The starting design is an 81-residue minibinder that rests two helices against an aminoglycoside 6'-acetyltransferase from Rhodobacterales. Every structure and outcome here comes from prediction, and none from measurement.

Target sequence: MRNYDFRRFTDNDIPLLRQWLHVAHVRAWWPDPDRQIAQFTKHMSDRNFDIRMVNLANRPFAFIFDFDTRASGKAEFSDLPARSRGMGTFVGNPDFLGPGHATGYIEARVHDLRRNHGLVAVGPNTTDTRTISIYRQAGFQPRRLAGTNDGKLVQVMTHL

Starting design: SEEKEELLLFYIEQLAEFARELRRSGGSGSARSRRQRKAVKQLMDYISRVYFGDDDDDDDDDDDDLAALFRRIKRLYARLI

Computed backbone of the complex, before any changes:
Amino acid sequence: MRNYDFRRFTDNDIPLLRQWLHVAHVRAWWPDPDRQIAQFTKHMSDRNFDIRMVNLANRPFAFIFDFDTRASGKAEFSDLPARSRGMGTFVGNPDFLGPGHATGYIEARVHDLRRNHGLVAVGPNTTDTRTISIYRQAGFQPRRLAGTNDGKLVQVMTHL
Amino acid sequence: SEEKEELLLFYIEQLAEFARELRRSGGSGSARSRRQRKAVKQLMDYISRVYFGDDDDDDDDDDDDLAALFRRIKRLYARLI
């Protein structure tokens, strides 16, 4: 396993996150960069959210966050047990899009989260099959299709 | 591959379940309901293209049980959306 570091997201990271949100492979599934920045900035002060920059050898390359599913109000996670964590992530730096990095850091983060929480869940869009495959490789299993609060379909996947 | 077939079966099963939910909701004209129906249509188009190709060939090979199940799902949704 590579030595990924999960450093807390701070205001100093906002310019890099904004840059990443304008990159084509990120925008495909994370639209509206200004809205995304506003939401994550709000969540920085929300103790139900944990937002991290993923680094390898002091090079930031990915963005990851997790949250209490019950506190989130997300319809796709509403039937999960208490203390379940939802998770979202993307690789920002295109040099890290090669095979192994996403699976590697997701495995490492889920292993860390599972030490203190029972279940970790993700909800990729049903047609984001690359992300679904990465989550399967990281040990997530599909559980159901679910509608989101804004009417999209996602594949709810859990790590047990 | 086995993973691809497992995902397709999962989608077929979940689409059947979701059709029951849509019938219970009475075909609402709300913006959320319209977006959900559009998202279902997009998923079915995706399955057609990725798992079965873009051909509109109705001459089905009966050796592919998943193709038959998916055709039944498409017919079901044609009456719902």

The binder's helix 1 lies across the target's strand residues P142 to L145, L153 and Q155, and also reaches T126 and the helical R136. Helix 2 meets the target's turn from T148 to G151, then runs past L153 to T126, T127 and T129. Each variant makes one change to the current lead, which at first is this design.

## Variant 1: F10Y

The binder's F10 lies against target P142, R143, R144 and Q155. Adding a hydroxyl with F10Y ranks lower, and the variant has no reliable placement on the target. The ring probably sits too snugly to accommodate an extra polar group.

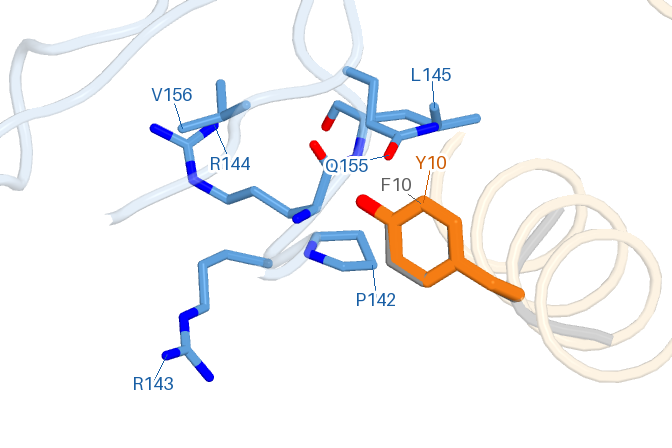
F10Y overlaid on the lead's pose near target P142, R143, R144 and Q155, with the old side chain gray, the new one orange and target residues blue. These views use one predicted model apiece and draw its polar contacts as dashes; the text follows the consensus of the predictions, so the two can differ.

## Variant 2: A39Y

A39 in binder helix 2 only grazes target G151, K152 and L153. With A39Y, the design is expected to be a weaker binder. No convincing complex emerges, which suggests that the gap is too shallow for a large ring.

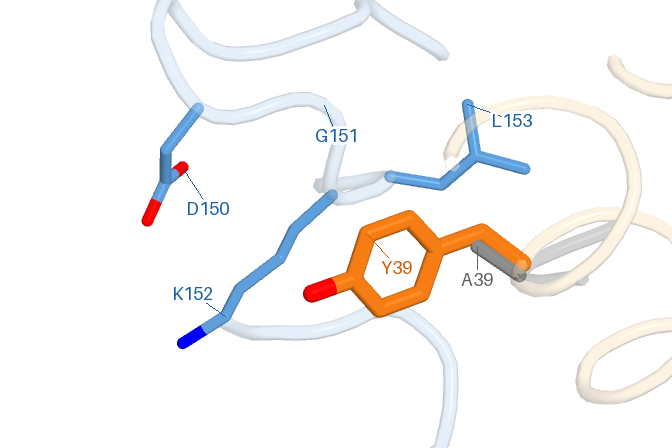
A39Y overlaid on the lead's pose beside target G151, K152 and L153.

## Variant 3: Q36S

Q36S shortens a binder residue that rests on target G151 and shares a backbone-to-backbone hydrogen bond with it. The variant ranks lower, and its position is uncertain. Serine has the same backbone groups, so the loss may lie in glutamine's packing or its greater tendency to form a helix.

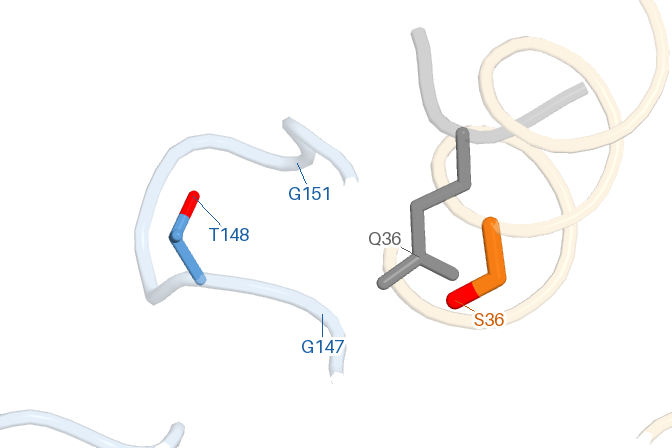
Q36S with target G147, T148 and G151.

## Variant 4: E3I

Near the binder's N-terminus, E3 brushes target R136. E3I ranks about level with the lead and is not kept. The isoleucine touches target S133 and Q137, while binder L7 meets target I132 and binder L43 meets target L153. These added contacts evidently bring little net benefit.

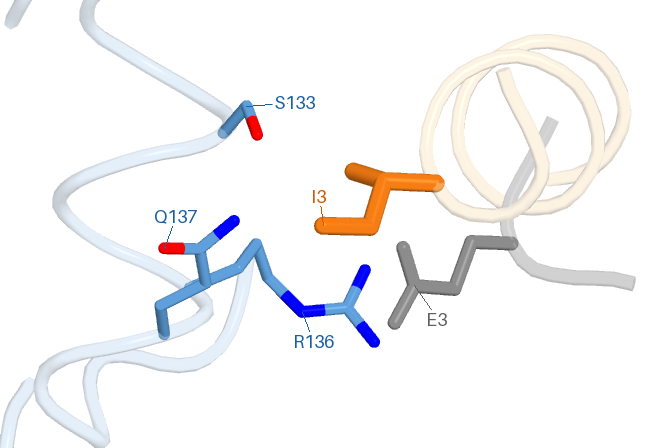
E3I near target S133, R136 and Q137.

## Variant 5: R32I

The binder's R32 donates a hydrogen bond to the backbone of target T148. Weaker binding is expected for R32I, which finds no dependable pose. Isoleucine is short and nonpolar, so it likely leaves the target's turn without a useful partner.

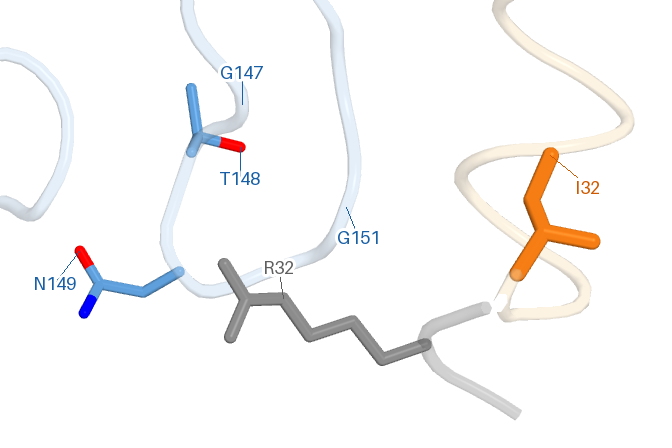
R32I overlaid on the lead's pose by target T148, N149 and G151.

## Variant 6: R35L

One helical turn along, binder R35 hydrogen-bonds to the backbone of target D150 and leans on G151. R35L leaves the ranking essentially unchanged, and the lead stays. Leucine still covers G151, and binder A39 gains contact with target L153. However, binder F18 loses L153 and binder Q36 loses its hold on G151. The arginine's hydrogen bond appears dispensable, perhaps because the interface can resettle.

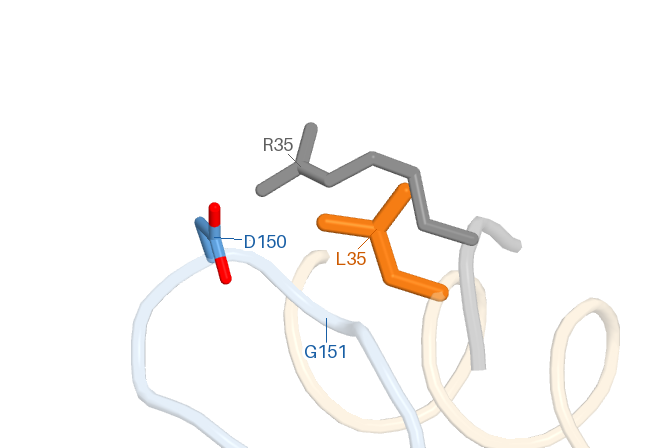
R35L beside target D150 and G151.

## Variant 7: E6R

E6R reverses the charge of a binder residue that forms a salt bridge with target R136. It ranks about the same and is set aside. The new arginine makes no lasting contact with the target, implying that the salt bridge contributes little.

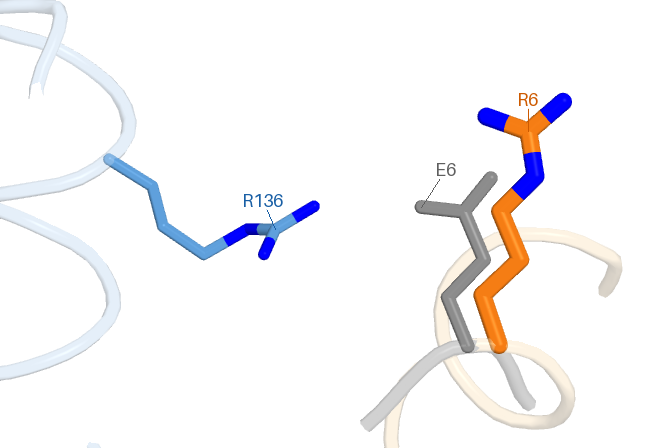
E6R and target R136.

## Variant 8: L43E

The binder's L43 sits against T126, in a target loop. L43E is expected to be a weaker binder and cannot be placed with confidence. A likely cause is the cost of stripping water from a charged group near the target's nonpolar L145 and L153.

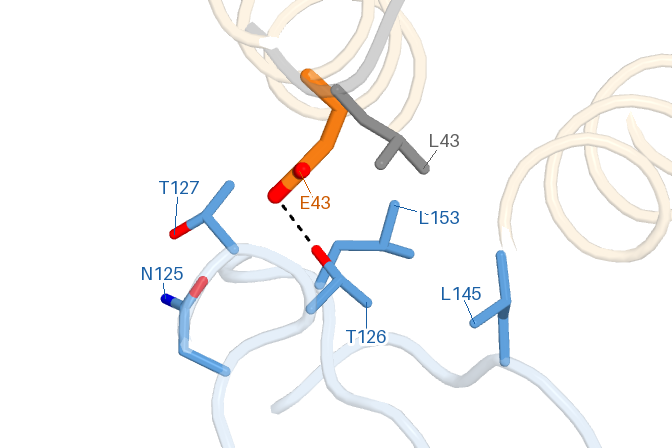
L43E among target T126, T127, L145 and L153.

## Variant 9: Y11V

Y11 in binder helix 1 also lies on target T126 and hydrogen-bonds to its backbone. Y11V ranks far lower, with no trustworthy pose. Valine lacks the ring's reach, surface and hydroxyl, and suits helices less well, so several losses may combine.

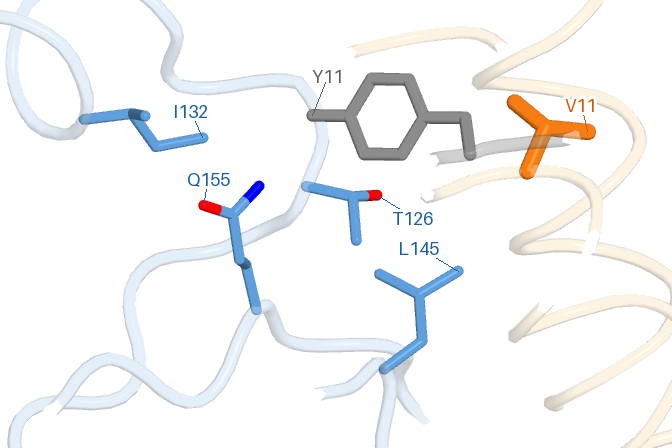
Y11V overlaid on the lead's pose near target T126, I132, L145 and Q155.

## Variant 10: Y11R

Y11R replaces the same binder tyrosine, the partner of target T126, with a long, charged side chain. This variant ranks lower and also lacks a settled pose. Together, the two substitutions suggest that length and hydrogen-bonding ability cannot stand in for an uncharged aromatic ring.

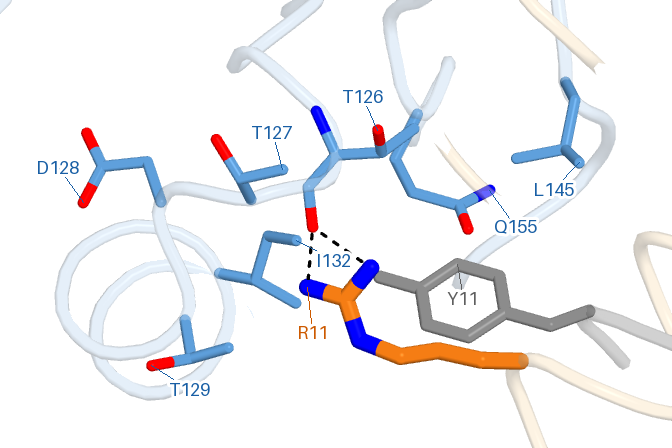
Y11R with target T126, T129, I132, L145 and Q155.

## Variant 11: Q14R

The binder's Q14 lies along target R144 and L145 and hydrogen-bonds to the L145 backbone. The prediction for Q14R is weaker binding, with no clear docking position. Arginine may overshoot the backbone that glutamine reaches, while bringing positive charge close to target R144.

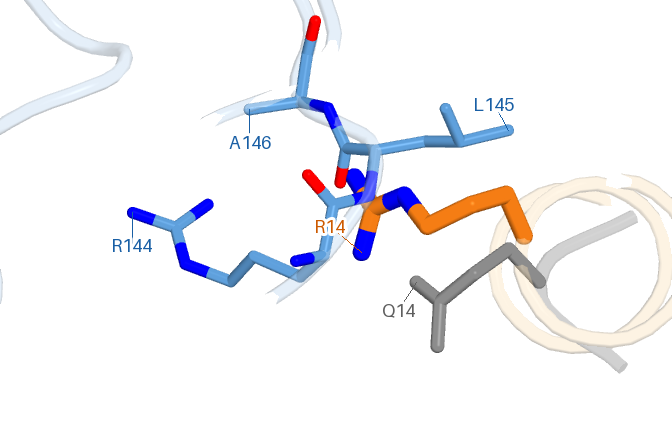
Q14R overlaid on the lead's pose at target R144, L145 and A146.

## Variant 12: L43M

L43M trades the binder leucine on target T126 for an unbranched nonpolar side chain. It ranks far lower, and no reliable complex is modelled. As both methionine and glutamate fare poorly, shape and rigidity may matter here alongside hydrophobicity. The contacts do not explain why methionine costs more.

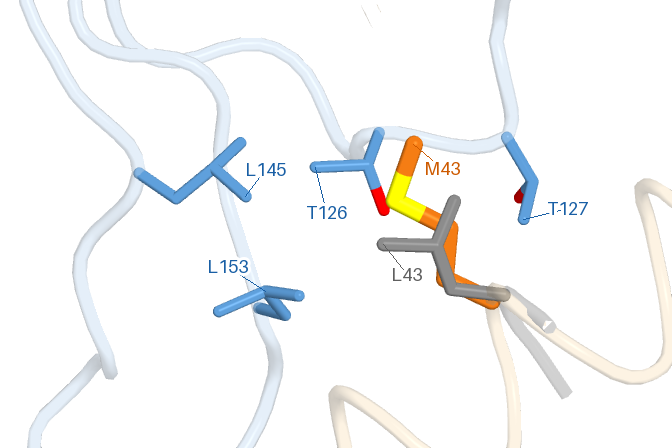
L43M among target T126, T127, L145 and L153.

## Variant 13: Y46H

Binder Y46 contacts target T127 and T129, with a hydrogen bond to T129. Y46H is expected to be a stronger binder and becomes the current lead. Histidine keeps only the T127 contact, while binder L43 now reaches target L153. The smaller ring may let helix 2 settle more comfortably, although E3I adds the same L153 contact without benefit.

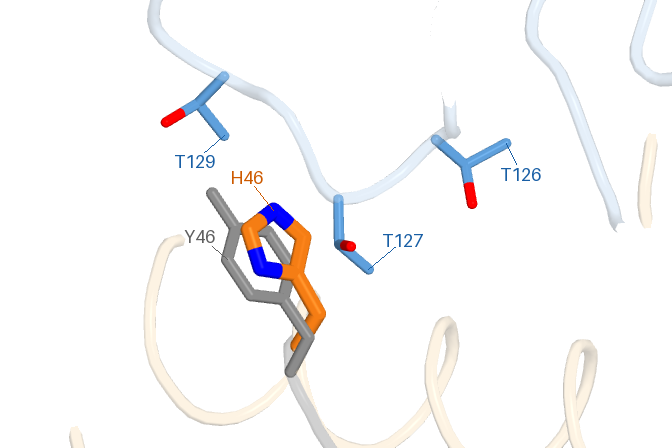
Y46H beside target T126, T127 and T129.

## Variant 14: L7F

In the lead, which now carries H46, binder L7 makes only glancing contact with target Q155. Enlarging it with L7F ranks far lower and leaves the pose unresolved. As at binder A39, a light contact apparently does not mean there is room for a ring.

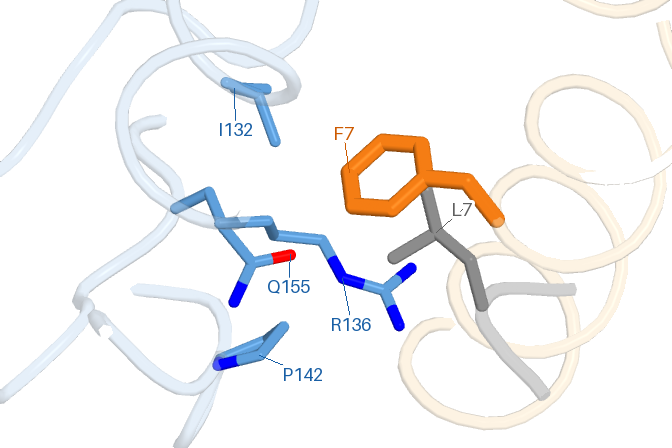
L7F near target I132, R136, P142 and Q155.

## Variant 15: Q42E

Q42E puts a negative charge on a binder residue that scarcely reaches target T127. The ranking holds about steady, so Q42 stays. Glutamate is just as distant from the target, and the position probably faces mostly solvent.

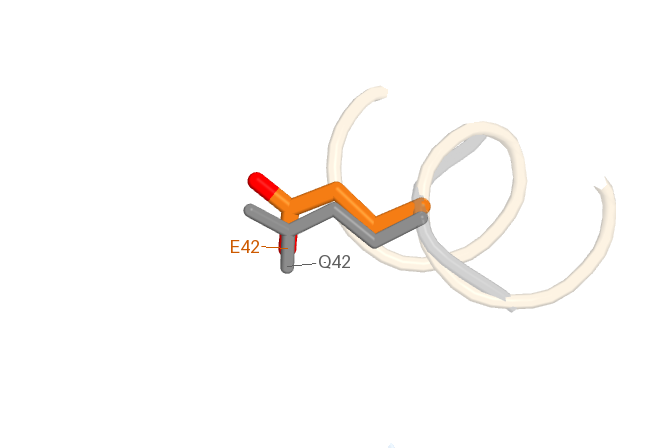
Q42E, with no target residue close enough to be drawn.

## Variant 16: E6Q

In the current lead, binder E6 only skims target R136. Neutralizing it with E6Q gives a comparable ranking, and the change is dropped. Glutamine makes the same faint contact. With negative, neutral and positive residues all tolerated, charge seems unimportant here.

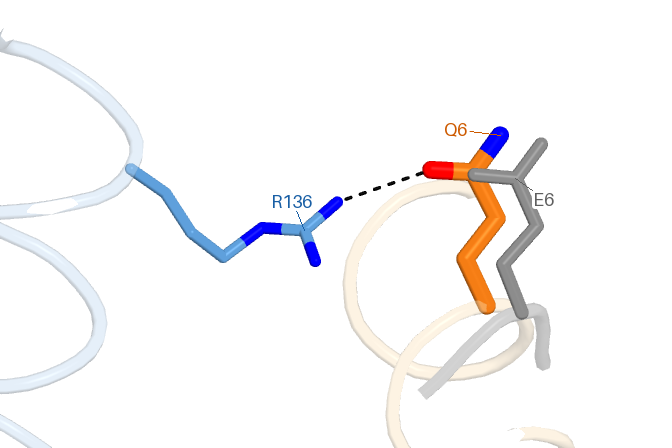
E6Q and target R136.

## Variant 17: L43F

The lead's L43 touches target T126 and L153. L43F ranks far higher and takes over as the current lead. Phenylalanine keeps both contacts and adds target L145. Binder Y11 gains contact with target Q155 and gives up its hydrogen bond to the T126 backbone. A broad, rigid, nonpolar ring plausibly fills this hollow better than leucine, flexible methionine or charged glutamate, though the last two were tried before Y46H.

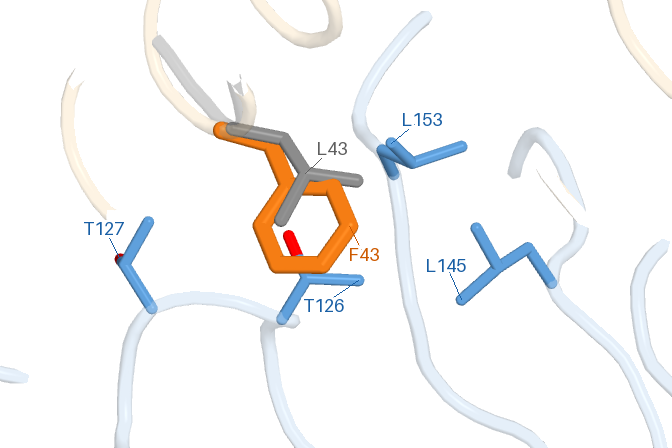
L43F among target T126, T127, L145 and L153.

## The final design

The best design carries Y46H and L43F and ranks far higher than the start.

Final design: SEEKEELLLFYIEQLAEFARELRRSGGSGSARSRRQRKAVKQFMDHISRVYFGDDDDDDDDDDDDLAALFRRIKRLYARLI

Its interface is predicted with confidence. In this model, binder Y11 hydrogen-bonds to target Q155, H46 now hydrogen-bonds to target T129, and E3 forms the salt bridge with target R136. Binder L15 rests on target L145, and F18 on target A146 and L153.

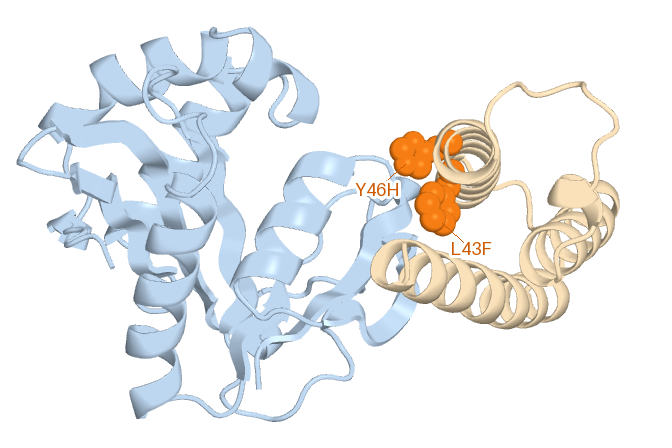
The final complex, with the target pale blue, the binder pale orange and the changed side chains H46 and F43 as orange spheres.

## What this target wants

The predictions favor aromatic side chains over the target's strands and neighboring loop. On the binder, that means phenylalanine at 43 to span target T126, L145 and L153, tyrosine at 11 against L145 and Q155, and phenylalanine at 10 against P142 to R144. At binder position 46, histidine is preferred to the larger tyrosine beside target T127.

They also favor keeping the binder's polar contacts with the target's backbone: Q14 at L145, R32 at T148, and Q36 at G151. Binder positions 3, 6, 35 and 42 tolerate the changes tried, but none of those offers a gain.

The changes to avoid, by these predictions, are large rings at binder positions 7 and 39, a hydroxyl at 10, valine or arginine at 11, arginine at 14, shorter replacements at 32 and 36, and glutamate or methionine at 43.